# Fitting a minibinder to a homing endonuclease

This site on a bacterial LAGLIDADG homing endonuclease domain-containing protein posed a mixed chemical problem. A valine and several aromatic rings lay beside acidic side chains and polar loops, so a binder had to cover nonpolar surface while giving the polar groups partners. The starting design, an 81-residue minibinder, approached mainly through helices 3 and 4 and an N-terminal loop. All structures and outcomes here are a model's predictions, plausible but untested by experiment.

Target sequence: MSDNSSRADNQQVSRNVYDDYFSGFVDGEGCFYVGFGKRSDLPLGWQIITEFHVSQNPGSKSVLEMLQKRLGCGYLKPNHAASRSDKTWILIVKERKDLISKVIPFFDHYPLQTTKHTDYRIFKKVIEMIEKKRHLKKEGFRDIVNLVFSNKRETNKRYTKKMLLHF

Starting design: MIILNLENKESKKYAEEIKKEVKKRLKKGASTEEKAKILLEVFKEKNLFASDLYKVVKYVFGNDSKISEVALEFLLEKNEQ

Structure prediction before any mutation:
Amino acid sequence: MSDNSSRADNQQVSRNVYDDYFSGFVDGEGCFYVGFGKRSDLPLGWQIITEFHVSQNPGSKSVLEMLQKRLGCGYLKPNHAASRSDKTWILIVKERKDLISKVIPFFDHYPLQTTKHTDYRIFKKVIEMIEKKRHLKKEGFRDIVNLVFSNKRETNKRYTKKMLLHF
Amino acid sequence: MIILNLENKESKKYAEEIKKEVKKRLKKGASTEEKAKILLEVFKEKNLFASDLYKVVKYVFGNDSKISEVALEFLLEKNEQ
């Protein structure tokens, strides 16, 4: 009478409480970056850059290590951009295959809850368009630029829309 | 279920209520474990979840990741019920 149901329940009681926490953490500290770099060797002259980053709060590299392990991708580096007094770390995922197979599935299942979800939605759409090779043709590239520039949260862009669309 | 979006005035007022309640319950010199336990008592009363934890800890205690880690451990233990 005291069999099997409790064993099955124990195996299924394993919670993803850390996954819920990671979603909230990335909502606060994460970045779903889409940008452009000059590449004169490419037919349209531009590379599309897609990256996921998240930095720690001061003193907690371990949260980034746990997230790295949970996603199964990315690398950690010190965040030395401006100052040697900045002892924070950053987790970076650049590889498109990892963004598609690891990062995107996680945040589709554990959605962001602030206005950062708009950044994620555009990030995901751009990656999907790149996977369909839309970026290799002028019209597809234009669609990507227009999508990126539709994001009202982004007020400081490195290149203007005119510069990007001047082939 | 209430999801804290601190960009919003109503959520910020609610976060202030949470902060006040947590601070009222804490003794001077409370340990990290005591801070986490008190926080989770308030979480349960306010129907907050692990996805709210980072934002609430930051708002109430600042950037103290150890409180979040201990609180997560307690949440995991309670889910064996």

Each step modified the working design, the best so far. Residues belong to the binder unless marked as the target's.

## 1. A50Y

A50, in helix 3, rested against target V17. With tyrosine there, the design was predicted to bind worse. No reliable pose emerged, and the ring may have been too bulky for the space.

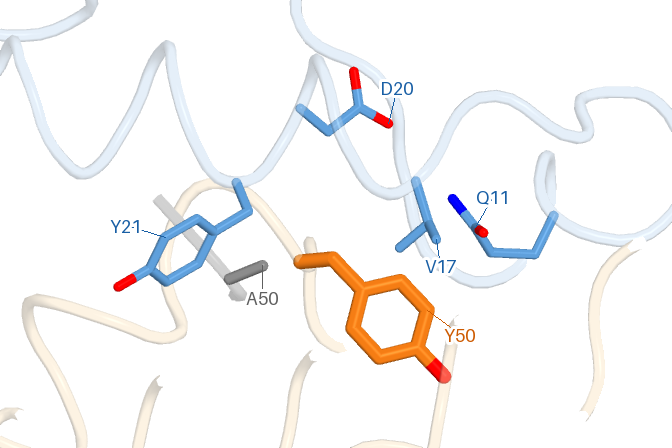
A50Y, with the old side chain gray, the new one orange, and target Q11, V17, D20 and Y21 blue. In every panel, a dashed line is a polar contact in that particular model; a bond that most other predictions lack is treated as absent in the text.

## 2. S68L

S68, in helix 4, lay against target Y21. The leucine variant was predicted to bind far worse and could not be placed with confidence. Leucine often suits an aromatic neighbor, but this gap probably required something smaller.

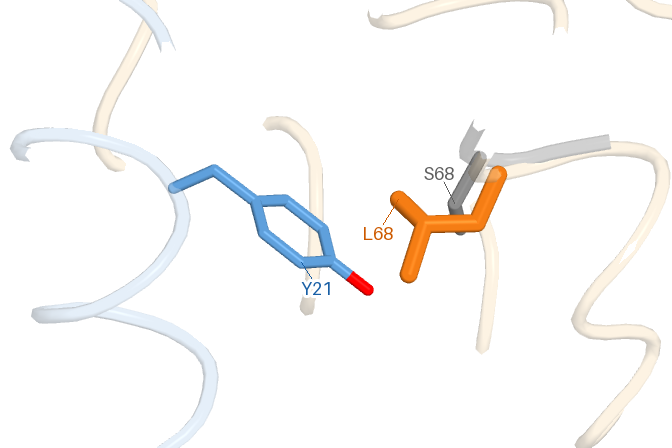
S68L beside target Y21, with the variant overlaid on the earlier pose.

## 3. S65N/L72N/L75F

Along helix 4, S65 hydrogen-bonded to target S60, L72 met target Y18 and Y21, and L75 touched target V17. Predicted binding became far worse, so the starting design remained in use. The pose was uncertain. Losing nonpolar contact at position 72 was one plausible cause among the three changes.

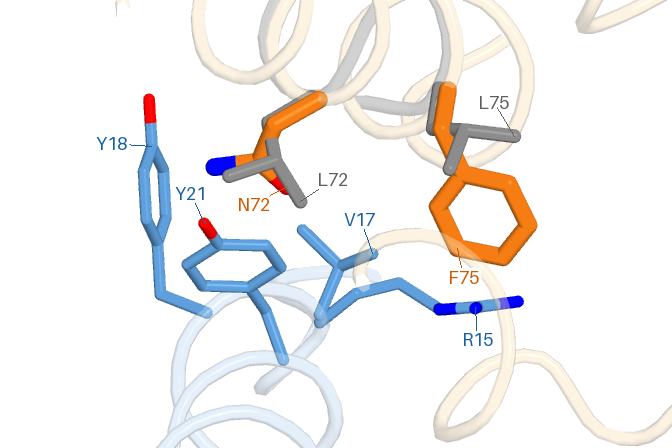
L72N and L75F overlaid on the earlier pose, near target R15, V17, Y18 and Y21.

## 4. L76V

L76, in helix 4, contacted target V17. Shortened to valine, it gave a design predicted to bind better, and the change was kept. V76 touched both target V17 and Y18, while A50 gained contact with target D20 and N79 with target V17. The smaller side chain may have let the helices settle closer.

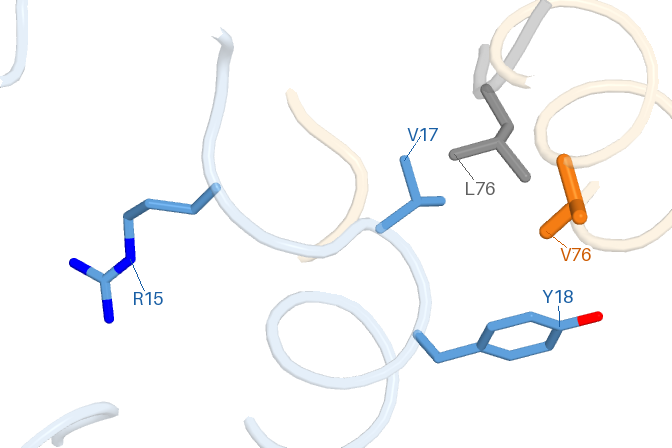
L76V with target R15, V17 and Y18.

## 5. E80K

E80, at the end of helix 4, had no lasting contact with the target. The lysine variant was predicted to bind better and became the working design. K80 also lacked a steady partner, and S68 lost a hydrogen bond to target Y21, so contacts did not explain the gain. Longer-range attraction to the acidic site was a possibility.

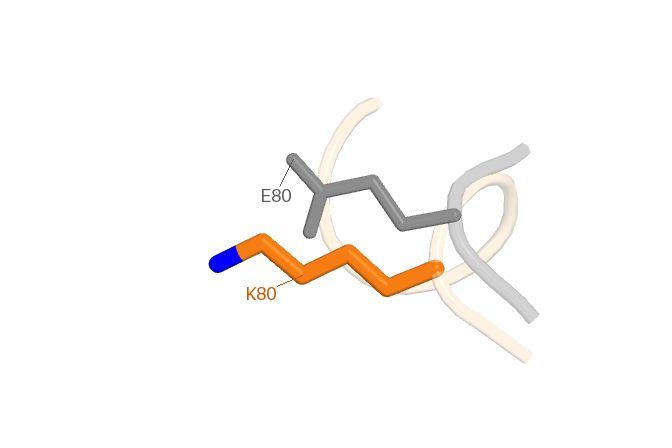
E80K, with the old binder overlaid on the new pose and no target residue near enough to draw.

## 6. S51Y

S51, in helix 3, sat against target D20. Predicted binding was better with tyrosine, which was carried forward. Y51 lay across target S23, G24, D27 and Q113, hydrogen-bonding to D27 and the Q113 backbone. E73 also gained a hydrogen bond to target Y18, although E7 let go of target T115. The tyrosine probably helped by bridging a target helix and loop, with its ring covering the surface left open by glycine.

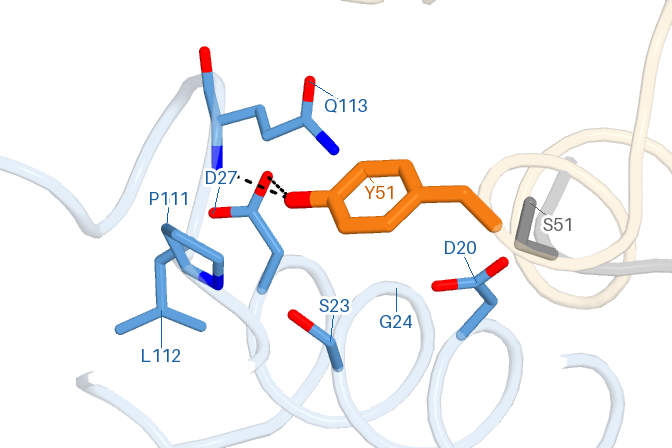
S51Y among target D20, S23, G24, D27 and Q113.

## 7. Y51N

Y51 spanned target S23, G24, D27 and Q113. With asparagine, the design was predicted to bind worse, so tyrosine stayed. The pose moved, N51 touched only target D20, and E73 lost target Y18, while E7 regained target T115. Hydrogen-bonding ability without the ring's reach was apparently insufficient.

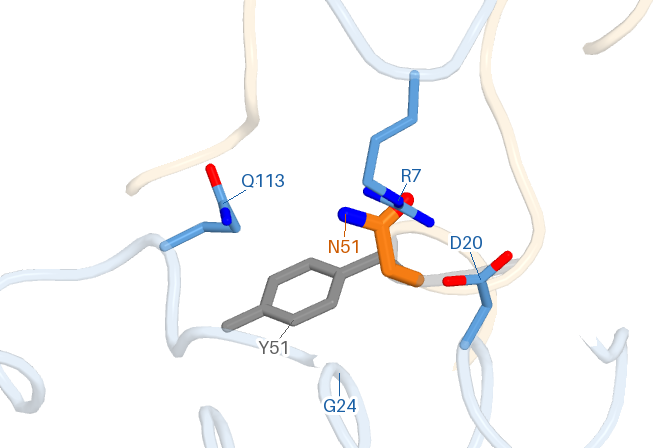
Y51N near target R7, D20, G24 and Q113, with the old binder overlaid on the new pose.

## 8. K55Q/S65A/L72H

K55, in helix 3, formed a salt bridge with target D27. In helix 4, S65 hydrogen-bonded to target S60, and L72 leaned on target Y18 and Y21. The combination was predicted to bind far worse and was dropped.

Q55 only grazed target G24, D27 and G28, and A65 touched target Q56 without a hydrogen bond. H72 retained both tyrosine contacts and bonded to the backbone of target Y18, but Y54 lost target Y21. Lost polar pairs and a more polar position 72 could each have contributed.

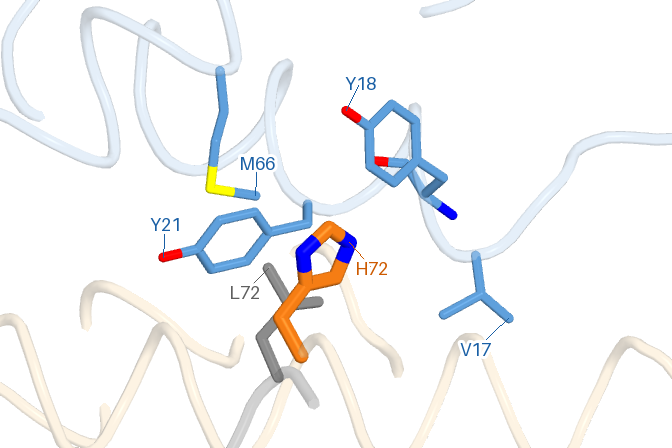
L72H from the triple change, with target V17, Y18, Y21 and M66.

## 9. L72H

L72, against target Y18 and Y21, was now changed alone. This variant was predicted to bind far worse, so histidine by itself sufficed for a large loss. H72 touched target V17, Y18 and Y21, while E73 lost target Y18. The flat, polar imidazole probably matched this nonpolar patch less well than leucine, despite reaching it.

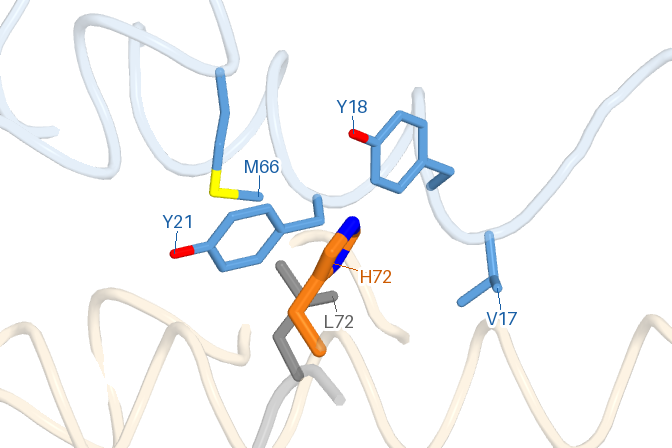
L72H alone, with target V17, Y18, Y21 and M66.

## 10. N5Q/F49R/L75T

Loop residues N5 and F49 touched target T114 and D20, respectively, and L75 in helix 4 met target V17. The resulting design was predicted to bind better, and all three changes were retained.

In a shifted pose, Q5 kept target T114 and hydrogen-bonded to target T115, R49 bonded to target Q113, and T75 only brushed target V17. Y54 gained a hydrogen bond to target Q56, while E7, E69 and E73 each lost a polar interaction. The new bonds may have outweighed those losses, but no single change could be credited.

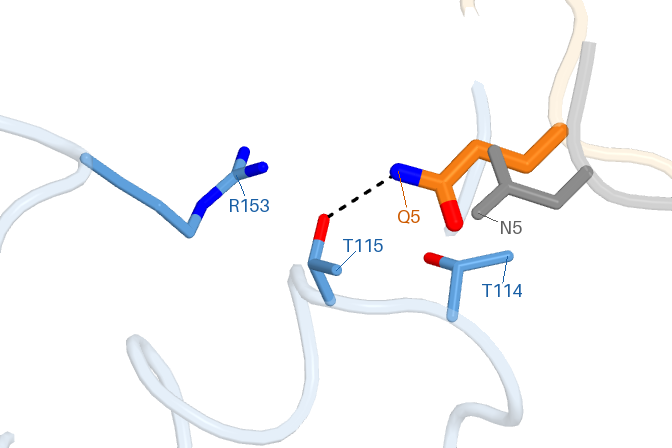
N5Q with target T114, T115 and R153.

## 11. Q5T/L40I/L53F

Q5 touched target T114 and bonded to target T115. L40, in helix 2, had no steady target partner, and L53, in helix 3, met target Y21. Binding was predicted to be far worse, and the changes were discarded. T5 lost the hydrogen bond, though E7 gained bonds to target T115. I40 stayed off the interface, and F53 still met target Y21. Crowding by phenylalanine, altered internal packing or threonine's shorter reach could have been responsible.

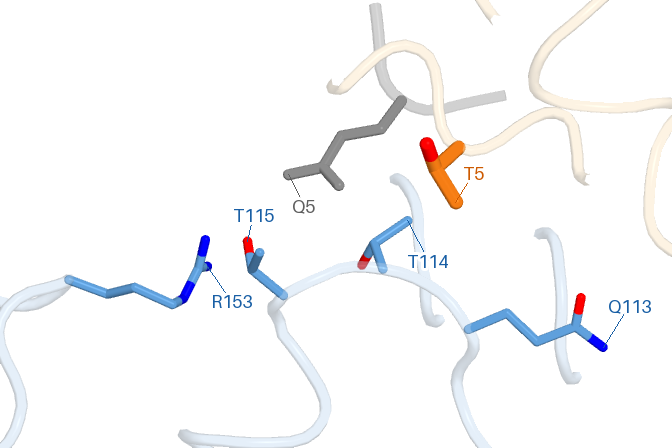
Q5T with target Q113, T114, T115 and R153.

## 12. L72H

In the current working design, L72 contacted target V17, Y18 and Y21. Histidine again made predicted binding far worse. H72 reached only target Y18, A50 lost target D20, and S65 loosened against target S60. The leucine seemed to help seat the wider interface.

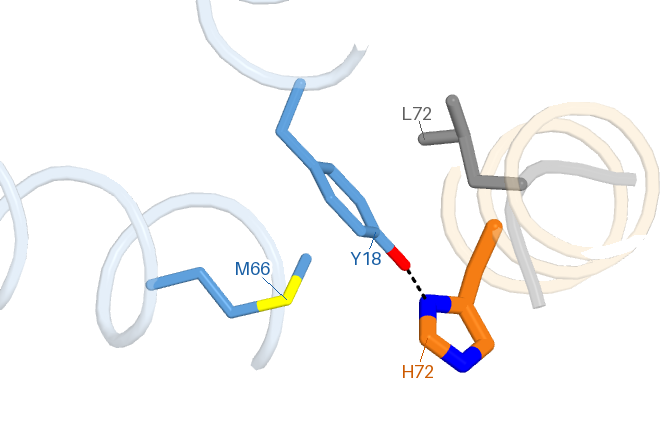
L72H near target Y18 and M66, with the old binder overlaid on the new pose.

## 13. L4N/A50V/V76W

Loop residue L4 skimmed target T114, A50 nestled against target V17, D20 and Y21, and V76 met target Y18. This variant was predicted to bind worse and was set aside. V50 kept the same partners and W76 added target V17, but N4 had no steady contact, I3 lost target Q113, and Q5 lost target T114. Either a loosened loop or added bulk might have caused the decline.

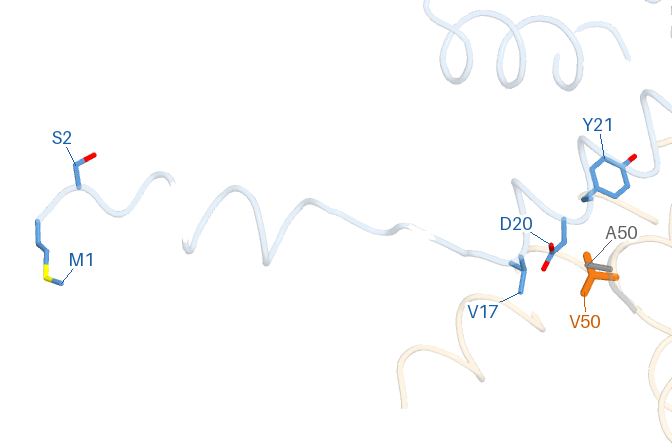
A50V with target M1, S2, V17, D20 and Y21.

## 14. L72N

L72 still covered target V17, Y18 and Y21. With asparagine, the design was predicted to bind far worse. N72 held no steady contact and the binder shifted, bringing A71, F74 and T75 onto that patch while S65 lost target S60. Like histidine, the amide was probably too polar for this position.

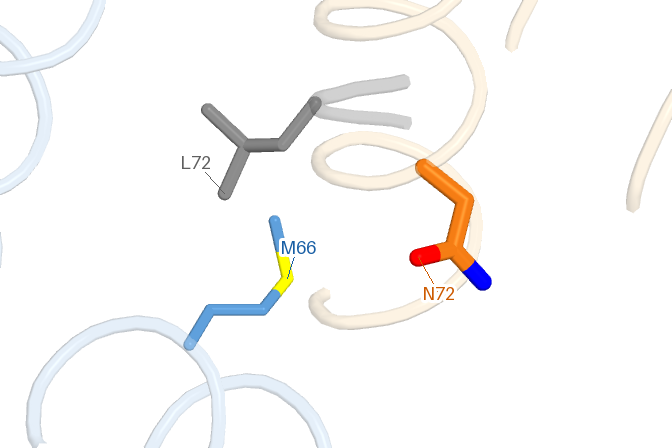
L72N near target M66, with the old binder overlaid on the new pose.

## 15. E73W

E73, in helix 4, made only glancing contact with target Y18. Predicted binding was worse with tryptophan, so glutamate remained. W73 likewise scarcely reached target Y18, while A50 lost target V17 and D20. The large ring seemingly disturbed the fit without adding useful contact.

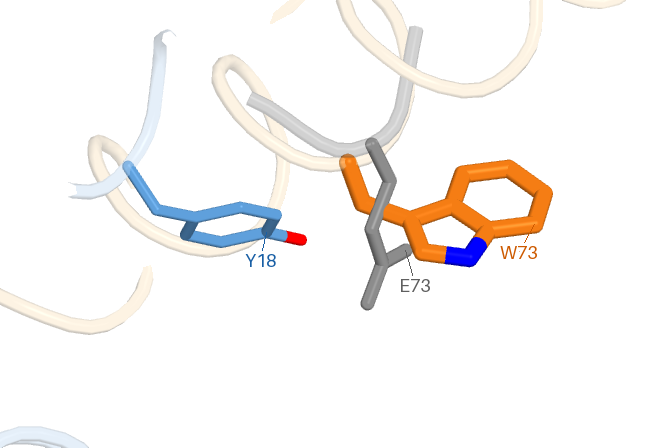
E73W beside target Y18.

## The final design

The best design came from step 10. It carried N5Q/F49R/S51Y/L75T/L76V/E80K and was predicted to bind far better than the start, with a confidently modelled interface.

Final sequence: MIILQLENKESKKYAEEIKKEVKKRLKKGASTEEKAKILLEVFKEKNLRAYDLYKVVKYVFGNDSKISEVALEFTVEKNKQ

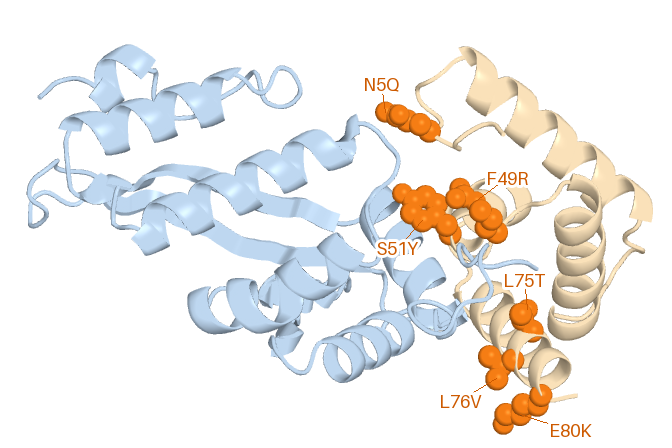
The final complex, with the target pale blue, the binder pale orange, and side chains that differ from the start as orange spheres.

## What this target wants

On the target's V17, Y18 and Y21 patch, the predictions favored a nonpolar leucine at binder position 72, accompanied by L53 and compact residues: A50, S68 and V76. At position 51 they favored tyrosine, long enough to bond to both target D27 and Q113.

Around that center, the favored design supplied polar partners. K55 and K58 paired with target D27 and E29, while Y54 lay against target Y21 and F25 and bonded to target E29 and Q56. Q5, R49, S65 and E69 hydrogen-bonded to target T115, Q113, S60 and S62, respectively. None of these was tested alone.

The predictions argued most strongly against polar residues at position 72 and leucine at 68. They also disfavored large rings at 50 and 73, and short polar side chains at 51.